# Redesigning a nanobody against a Tail Collar domain protein, one variant at a time

The target is a Tail Collar domain protein from Pseudomonadota, and both chains are numbered straight through from their first residue.

Target sequence: MDPILGMIALFSFPFQMEGWAPCDGRLLPIMQYQALYSLMGTTYGGDGQSTFGIPKMAAPAQGMSYQIALNGVYPQRA

Starting nanobody: QVQLVESGGGLVQPGGSLRLSCVASGFTSSNALMNWFRQAPGKEREFVAGVVLSNSYTYYADSVKGRFTVSRDDAKNTVYLQMNSLKPEDTGVYYCKRFDLSTKEDLWGQGTQVTVSS

Computed backbone of the complex, before any changes:
């Protein structure tokens, strides 16, 4: 079952899952992640022309990680 | 046989306006994004504006917000980019691009030249 694109979840392991990124505030290229960009814009940084940012979220405990889904079902607006 | 065809580019003076068209044909789904990108000589392609085809939600690069507007004519399978208050830095080849949200497939148009110069 696919995640919802852009969902953020807490995992009990520190390694990056395939199709996810740690919520470490990194910049992503718009060209490769246009669907996620269409949801988030530059809310978390980036120049809005080539790059955009993802949230920076410290894990609540050692060995855990917050990760954002880079792929998934596109959420529809109400 | 799917394709995207851009038109409406040209030479315009600073402060002028142009409307670009992107005609889509051969697609059976509206679960997609239609985005405009542009590329100046010697630079990378950059995002300009886009629309979510399922619900017409539009989004814009900060550099064009308030000056450019995306609109649609569904009867003609066309997405428009209305460009107002044009500046020399808007010069470049403008591409429309369709990203299918289900299959994750990209399709690019061939591009249309926009030149903003006195």
């Amino acid at each position: 079952m696919d995640p919802i694109l852009g969902m953020i979840a807490l995992f009990s392991f520190p390694f990056q899952m395939e199709g996810w990124a740690p919520c470490d505030g990194r910049l992503l290229p718009i060209m490769q992640y246009q669907a996620l960009y269409s949801l988030m814009g530059t809310t978390y940084g980036g120049d809005g022309q080539s790059t955009f940012g993802i949230p920076k979220m410290a894990a609540p405990a050692q060995g855990m990680s917050y990760q954002i889904a880079l792929n998934g079902v596109y959420p529809q607006r109400a | 046989q799917v394709q995207l065809v851009e038109s409406g580019g040209g030479l315009v003076q600073p402060g002028g306006s142009l409307r670009l068209s992107c005609v889509a044909s051969g697609f059976t789904s509206s679960n997609a994004l239609m985005n405009w990108f542009r590329q100046a000589p010697g630079k990378e392609r950059e995002f300009v504006a886009g629309v979510v085809l399922s619900n017409s939600y539009t989004y814009y690069a900060d550099s064009v917000k308030g000056r450019f507007t995306v609109s649609r004519d569904d009867a003609k399978n066309t997405v428009y980019l209305q460009m107002n208050s044009l500046k020399p830095e808007d010069t470049g080849v403008y591409y429309c691009k369709r990203f299918d949200l289900s299959t994750k497939e990209d399709l690019w148009g061939q591009g249309t030249q926009v030149t903003v110069s006195s």

Everything here is computed: the structures are predicted, and the calls on binding rest on scores of those modelled interfaces, not on measurements.

## 1. F99H + K104G

The first variant carried two substitutions in CDR3. In the starting design, our first current lead, the binder's F99 lay against Q34 and A35 of the target, while K104 only grazed the target's G72. The complex formed by the target and the binder bearing F99H + K104G was predicted to be no tighter or looser than the current lead, so the lead stayed as it was. H99 kept its place against Q34 and added a hydrogen bond to it, but let go of A35. G104 had no lasting contact. Elsewhere, the binder's Y59 reached the target's Y37, and S63 formed a hydrogen bond with Q49. My inference is that a polar ring swapped greasy contact for a hydrogen bond, at roughly even cost.

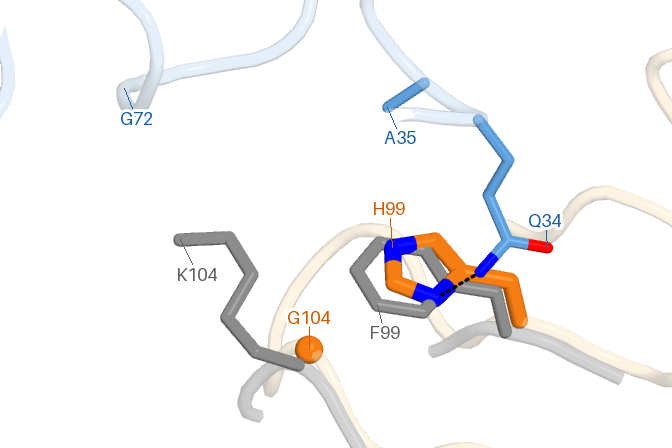
Close-up of F99H + K104G, with the old side chains in gray, the new ones in orange, and the target's Q34, A35 and G72 in blue. Each close-up shows one of several predicted models, with close polar atoms joined by dashes; the text counts only contacts that most of the models share.

## 2. L33S + N55E + Y57D

Next came one substitution in CDR1 and two in CDR2. The binder's L33 sat against the target's Q34, A35 and S38. N55 made only slight contact with Q76 and R77, and Y57 lay over R77. The predicted affinity of the L33S + N55E + Y57D variant, set against the current lead, came out far behind, and the lead was kept. The model gave no arrangement reliable enough to read contacts from. Two acids near R77 might look attractive on charge alone, but the variant also gave up a greasy leucine and an aromatic tyrosine, and that loss may have mattered more. The three effects can't be separated.

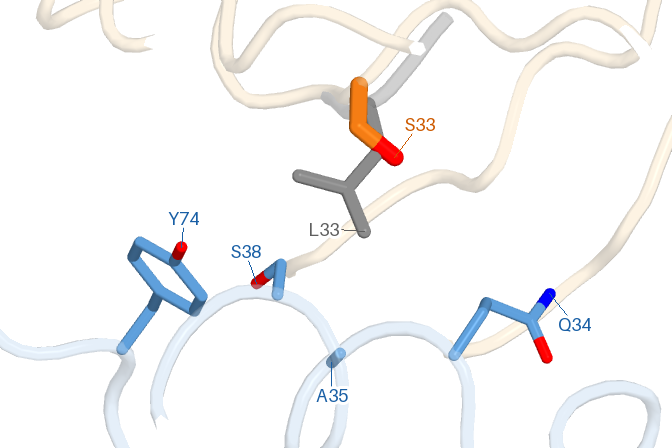
Close-up of L33S, with the variant laid onto the earlier design's pose and the target's Q34, A35, S38 and Y74 drawn.

## 3. V52T + N55L

This variant changed two CDR2 positions. In the current lead, V52 rested against the target's Y74, and N55 just brushed Q76 and R77. What V52T + N55L did, basically, was reduce predicted binding, so neither substitution was carried forward. On paper, the new residues looked busy: T52 kept its contact with Y74 and added a hydrogen bond, and L55 settled against Y74 and Q76. But the binder's R45 lost M31, S54 lost its hydrogen bond to Q76, and F99 lost A35. Perhaps the greasy leucine suited this polar edge poorly and cost contacts nearby, though the pair was tested together.

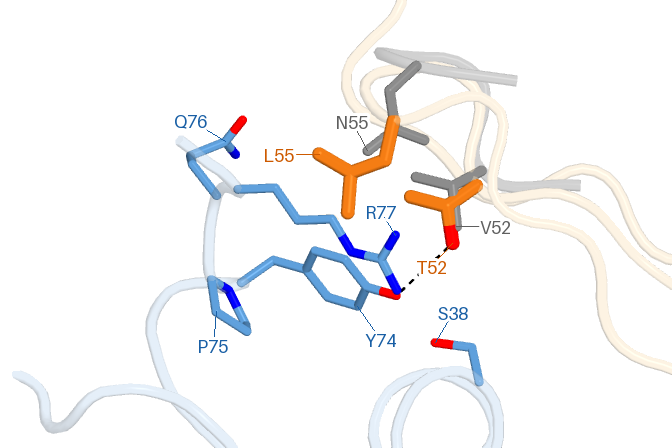
Close-up of V52T + N55L, with the target's S38, Y74, P75, Q76 and R77 drawn.

## 4. Y57R + F99Y

Here one substitution fell in CDR2 and one in CDR3. Y57 covered the target's R77, and F99 sat against Q34 and A35. This was the binder carrying Y57R + F99Y, predicted to match the current lead in binding the target; the lead did not change. R57 still lay along R77, despite the two positive charges being close together, and Y99 held both Q34 and A35. S63 gained a hydrogen bond to Q49, while R45 lost M31 and S54 lost its bond to Q76. A likely reason for the even result is that both new side chains were large enough to preserve the original contacts.

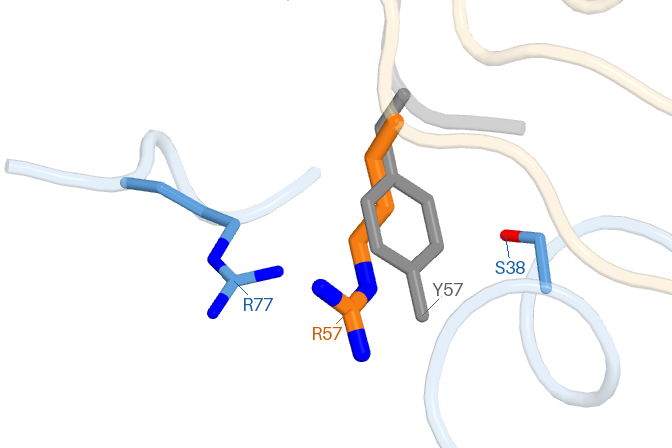
Close-up of Y57R, with the target's S38 and R77 drawn.

## 5. N55L + F99W

The fifth variant returned to two familiar positions, N55 in CDR2, with its light touch on the target's Q76 and R77, and F99 in CDR3, set against Q34 and A35. The binder bearing N55L + F99W was predicted to engage the target far less tightly than the current lead did, and it was set aside. No dependable pose emerged, so there are no new contacts to discuss. Tryptophan is bulkier than phenylalanine and may have been too large for the space facing Q34 and A35. Leucine at 55 came along with it, however, so the blame can't be assigned.

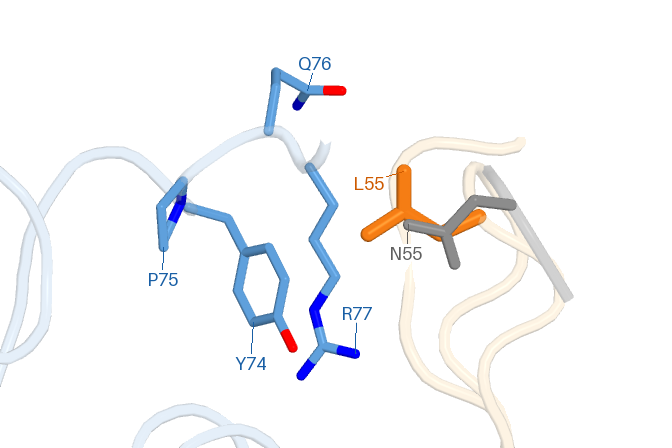
Close-up of N55L, with the target's Y74, P75, Q76 and R77 drawn.

## 6. L33P + Y59F + F99N

This variant touched all three CDRs. L33 lay against the target's Q34, A35 and S38; Y59, in CDR2, against S38; and F99, in CDR3, against Q34 and A35. If L33P + Y59F + F99N was introduced into the binder, binding to the target was predicted to weaken greatly, and the lead stood. Again the model offered no trustworthy placement. One plausible factor is that asparagine is small and polar, and could not replace the broad aromatic face of F99. Which of the three substitutions did the damage remains open.

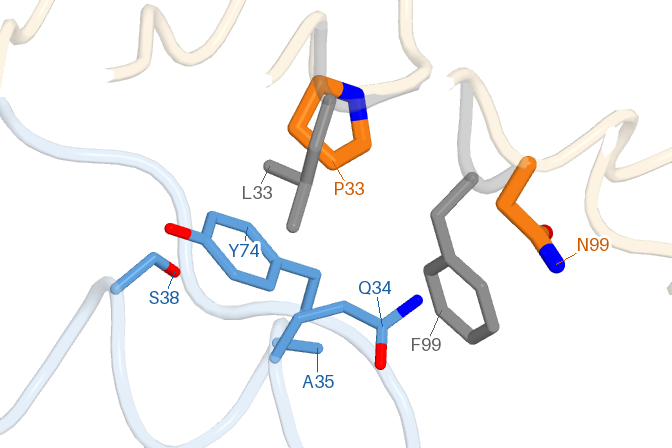
Close-up of L33P + F99N, with the variant laid onto the earlier design's pose and the target's Q34, A35, S38 and Y74 drawn.

## 7. N55F + Y57S + K104G

Two CDR2 substitutions were joined here by one in CDR3. N55 made marginal contact with the target's Q76 and R77, Y57 covered R77, and K104 skimmed G72. The complex formed by the target and the binder bearing N55F + Y57S + K104G was predicted to be looser than with the current lead, which therefore remained. F55 found Y74 and Q76, but S57 hardly reached R77, and G104 made no stable contact. The binder's S54 lost its hydrogen bond to Q76, and F99 came away from both Q34 and A35. The small serine probably left R77 poorly covered, though that is only one of several changes.

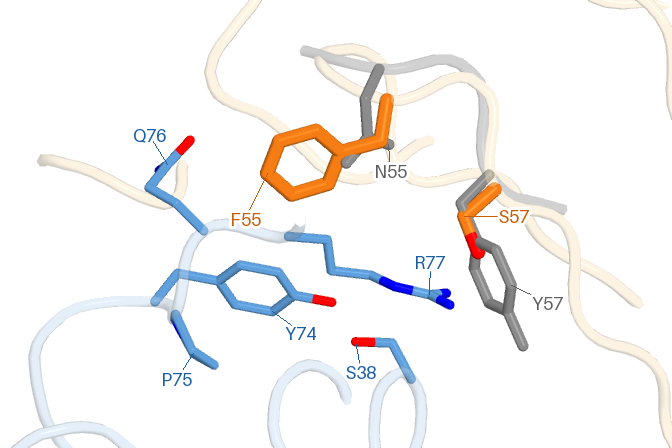
Close-up of N55F + Y57S, with the target's S38, Y74, P75, Q76 and R77 drawn.

## 8. L33F + S54G

One substitution sat in CDR1 and the other in CDR2. L33 nestled against the target's Q34, A35 and S38, and S54 made a hydrogen bond to Q76. The predicted affinity of the L33F + S54G variant, set against the current lead, came out far behind, and nothing was carried forward. There was no reliable pose to inspect. Phenylalanine is larger than leucine and may have crowded the surface around A35, but glycine at 54 also removed a side chain, and the two were not tested apart.

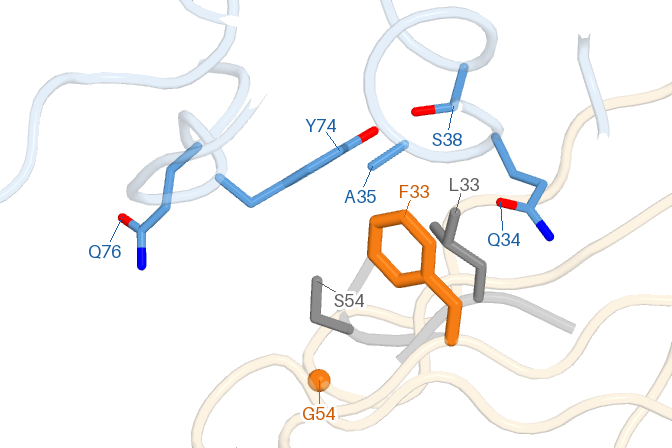
Close-up of L33F + S54G, with the target's Q34, A35, S38, Y74 and Q76 drawn.

## 9. S54N + F99H

This variant paired a CDR2 substitution with one in CDR3. S54 held a hydrogen bond to the target's Q76, and F99 lay against Q34 and A35. What S54N + F99H did, basically, was boost predicted binding, and both substitutions were carried into a new current lead. N54 kept contact with Q76, without the hydrogen bond. H99 touched Q34 and formed a hydrogen bond to it, and Y59 reached Y37. Yet F99H had made those same contacts in the first variant, which only broke even alongside K104G. Either S54N or the retained K104 may account for the difference; the contacts don't say.

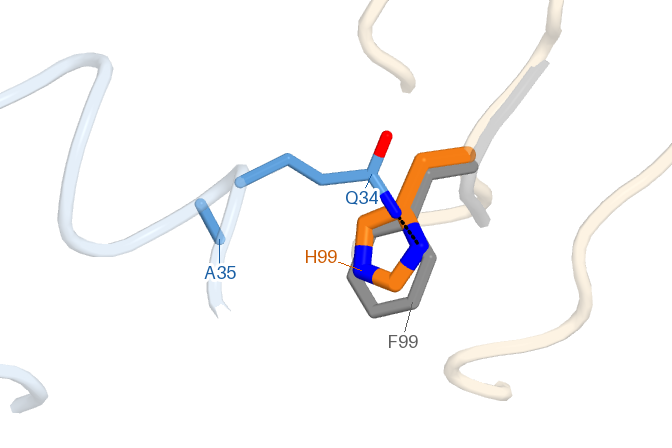
Close-up of F99H, with the target's Q34 and A35 drawn.

## 10. K97V

A single substitution followed, near the start of CDR3. In the new lead, K97 lay against the target's Q34 and made a hydrogen bond to it, and its side chain made another to the backbone of M31. Here was the binder carrying K97V, predicted to outperform the current lead in binding the target, and so K97V joined the lead. The contact list alone would not suggest it. V97 scarcely met Q34, N54 eased away from Q76, and H99 lost its hydrogen bond to Q34. In return, the framework residue F37 came to rest on Q34. Perhaps the lysine's charge was costly to bury, and the uncharged valine avoided that cost.

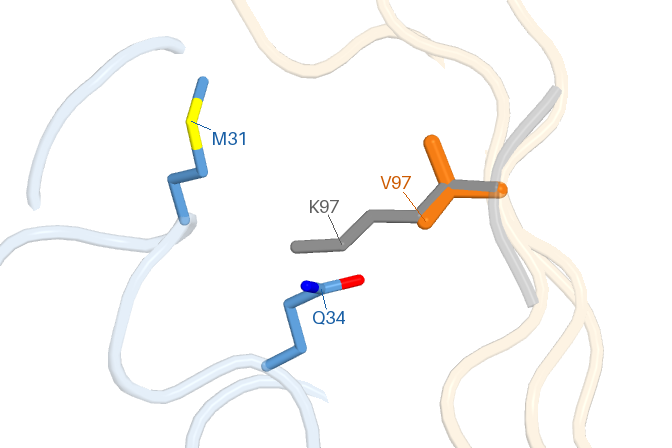
Close-up of K97V, with the target's M31 and Q34 drawn.

## 11. N54Y

This was another lone substitution, in CDR2. N54 now had only a faint contact with the target's Q76. The binder bearing N54Y was predicted to engage the target less tightly than the current lead did, so N54 stayed. Y54 gained plenty: it lay against Y74 and Q76, and its side chain made a hydrogen bond to the backbone of R77. The contacts don't explain the weaker prediction. What the variant does show is that a longer list of contacts need not mean a better predicted binder.

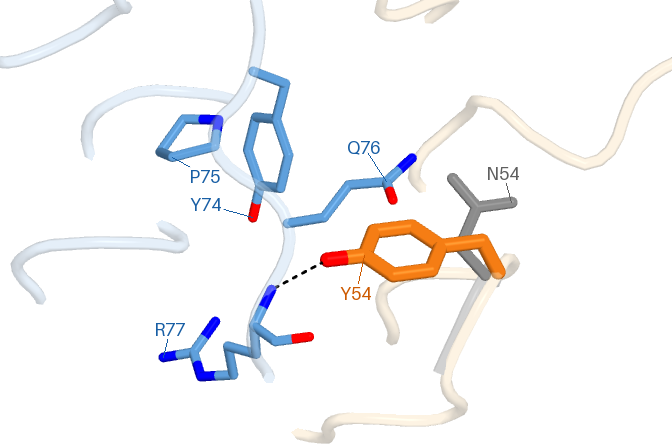
Close-up of N54Y, with the target's Y74, P75, Q76 and R77 drawn.

## 12. N35S + N55S + L101F

One substitution fell in each CDR. N35 made a hydrogen bond to the target's Q34, N55 brushed R77, and L101 rested on Y74. If N35S + N55S + L101F was introduced into the binder, binding to the target was predicted to improve, and all three substitutions entered the lead. S35 kept the hydrogen bond to Q34, and S55 still met R77 only lightly. F101 touched A35 as well as Y74, while L33 lost S38. The larger aromatic ring at 101 is a reasonable candidate for the gain, but the three arrived together, and none can claim it alone.

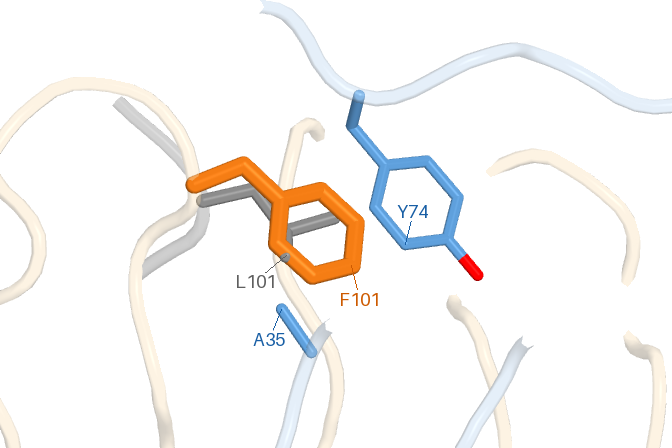
Close-up of L101F, with the target's A35 and Y74 drawn.

## 13. V52I + E105S

This variant altered V52 in CDR2, which lay against the target's Y74, and E105 in CDR3, which had no lasting contact. The complex formed by the target and the binder bearing V52I + E105S was predicted to be no different from the one with the current lead, and the lead was left alone. I52 still rested on Y74, and S105 touched nothing consistently. The binder's D106 lost its hydrogen bond to Q34. Valine and isoleucine are both greasy and similar in shape, which probably explains why so little changed at 52.

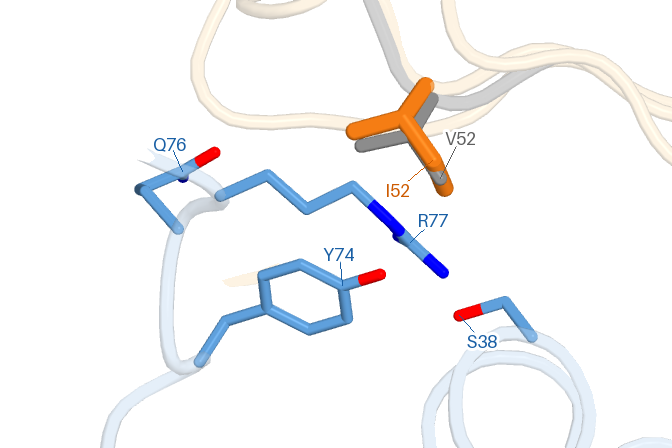
Close-up of V52I, with the target's S38, Y74, Q76 and R77 drawn.

## 14. Y57G

Here Y57 in CDR2 was changed on its own. Its ring covered the target's R77. The predicted affinity of the Y57G variant, set against the current lead, came out far behind, so the tyrosine was kept. G57 had no steady contact with the target, and although L33 picked up A35, that did not compensate. With no other substitution present, the predicted drop belongs to this position. The likely reason is simple: glycine has no side chain with which to cover R77.

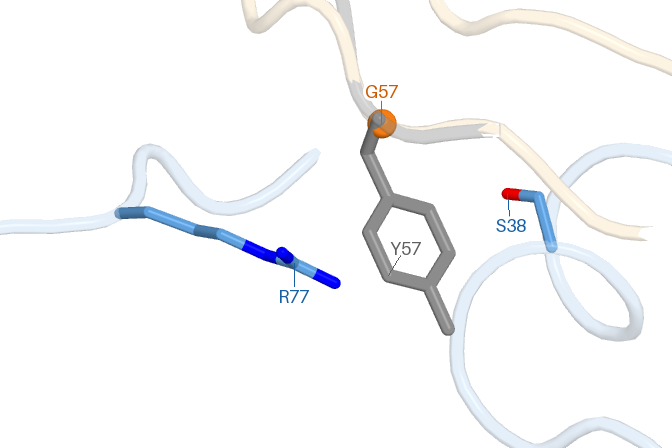
Close-up of Y57G, with the target's S38 and R77 drawn.

## 15. Y57S + F101L + D106S

Y57, in CDR2, lay on the target's R77. In CDR3, F101 touched A35 and Y74, and D106 made a hydrogen bond to Q34. What Y57S + F101L + D106S did, basically, was reduce predicted binding by a wide margin, and the lead held. Most contacts survived in some form: S57 made a hydrogen bond to R77, L101 still met A35 and Y74, and S106 kept its bond to Q34. L33 regained S38, but S35 lost its hydrogen bond to Q34. All three new side chains were smaller, so the interface may have been less well filled.

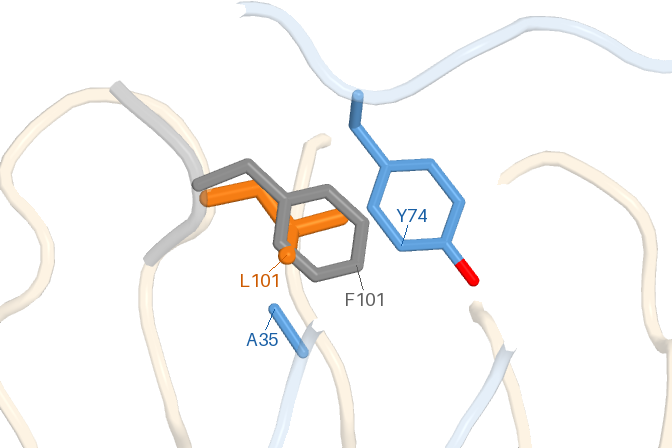
Close-up of F101L, with the target's A35 and Y74 drawn.

## 16. Y59R + V97M

This variant changed Y59 in CDR2, which sat against the target's Y37 and S38, and V97 in CDR3, which barely met Q34. Here was the binder carrying Y59R + V97M, predicted to underperform the current lead in binding the target; neither substitution was kept. R59 lay against Y37 and G41, and its side chain made a hydrogen bond to the backbone of S38. M97 sat more fully on Q34, and L33 regained S38, but S35 and D106 both lost their hydrogen bonds to Q34. R59 also came near R77, and repulsion between the two positive charges may have contributed.

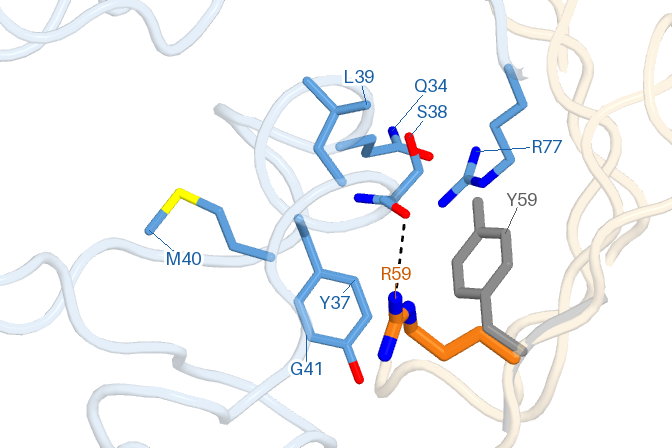
Close-up of Y59R, with the target's Q34, Y37, S38, L39, M40, G41 and R77 drawn.

## 17. L33Q + Y57Q + F101Y

Again there was one substitution per CDR. L33 rested on the target's Q34, Y57 on R77, and F101 on A35 and Y74. The binder bearing L33Q + Y57Q + F101Y was predicted to engage the target less tightly than the current lead did, and the lead stayed. This time the binder docked differently. The side chain of Q33 made a hydrogen bond to the backbone of L27, Q57 bonded to S50, and Y101 lay against P29, Q32 and Y33. Replacing greasy L33 with polar glutamine may have helped to unsettle the original placement, but the other two substitutions could have done so too.

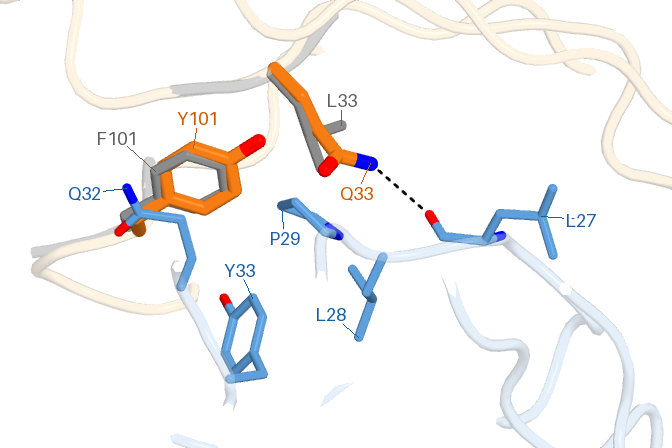
Close-up of L33Q + F101Y, with the old binder laid onto the new pose and the target's L27, L28, P29, Q32 and Y33 drawn.

## 18. N54S + Y57S + F101L

This variant changed N54 and Y57 in CDR2, the first lightly touching the target's Q76 and the second covering R77, together with F101 in CDR3, which lay on A35 and Y74. If N54S + Y57S + F101L was introduced into the binder, binding to the target was predicted to weaken greatly, and nothing was carried forward. The model gave no credible pose. Y57S and F101L had also appeared together in variant 15, with a similarly large predicted drop. Losing two aromatic rings is the likeliest common thread, though N54S can't be excluded here.

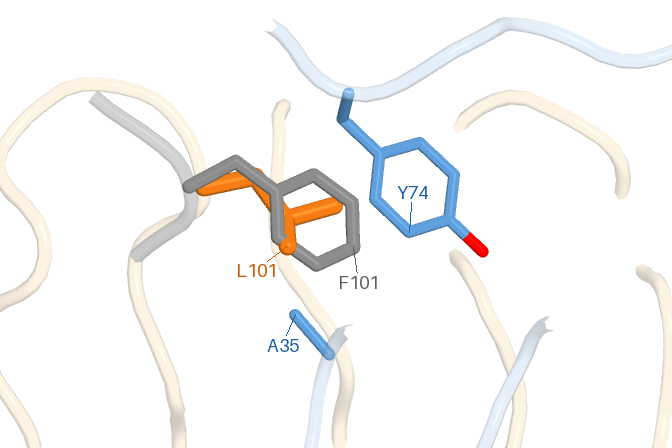
Close-up of F101L, with the variant laid onto the earlier design's pose and the target's A35 and Y74 drawn.

## The best design

The best design was the lead set by variant 12. It carried N35S, S54N, N55S, K97V, F99H and L101F, and was predicted to bind far better than the starting nanobody.

Final nanobody: QVQLVESGGGLVQPGGSLRLSCVASGFTSSNALMSWFRQAPGKEREFVAGVVLNSSYTYYADSVKGRFTVSRDDAKNTVYLQMNSLKPEDTGVYYCVRHDFSTKEDLWGQGTQVTVSS

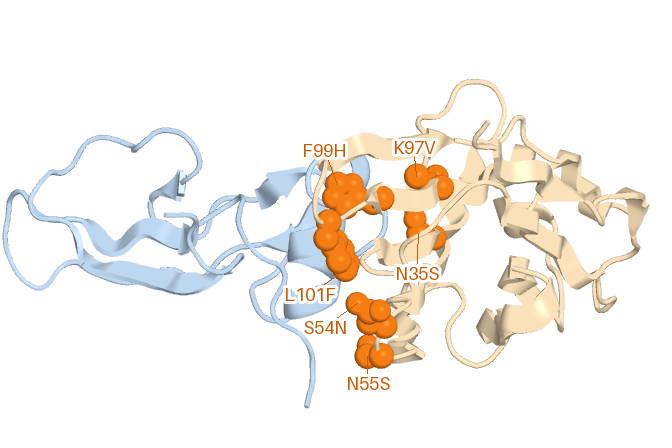
The whole final complex, with the target in pale blue, the binder in pale orange, and the side chains that differ from the start as orange spheres.

## What this target wants from a binder

The predictions favor an aromatic or otherwise substantial side chain at 57, over the target's R77. Glycine there was clearly unfavorable by itself, and serine appeared only in weaker variants. Arginine broke even alongside F99Y, so bulk seems to matter more than avoiding a like charge.

Greasy contact matters at 33, 52 and 101. L33 faces Q34, and every variant that replaced it was predicted to be weaker, always with other changes present. At 52, valine or isoleucine suits Y74. At 101, phenylalanine reaches A35 and Y74, and returning to leucine appeared only in variants that fell far behind. Y59, against Y37 and S38, also looks worth keeping, though it was never tested alone.

Q34 welcomes polar partners: in the final model, S35 and D106 both make hydrogen bonds to it. Position 97 is different. Replacing lysine with valine, alone, improved the prediction, so a buried charge there seems best avoided. Position 99 accepted histidine or tyrosine, while tryptophan and asparagine appeared only in much weaker combinations.

Near Q76 and R77, modest polar residues are favored at 54 and 55. N54 did better than tyrosine in a direct test, and large or greasy residues at 55 came only with weaker predictions. The framework also carries much of the interface: F37, R45 and W108 meet M31, E46 and F47 hold Q49, and none of the five was ever varied. The predictions favor leaving that base alone, filling the greasy patches snugly, and not judging a substitution by its number of contacts.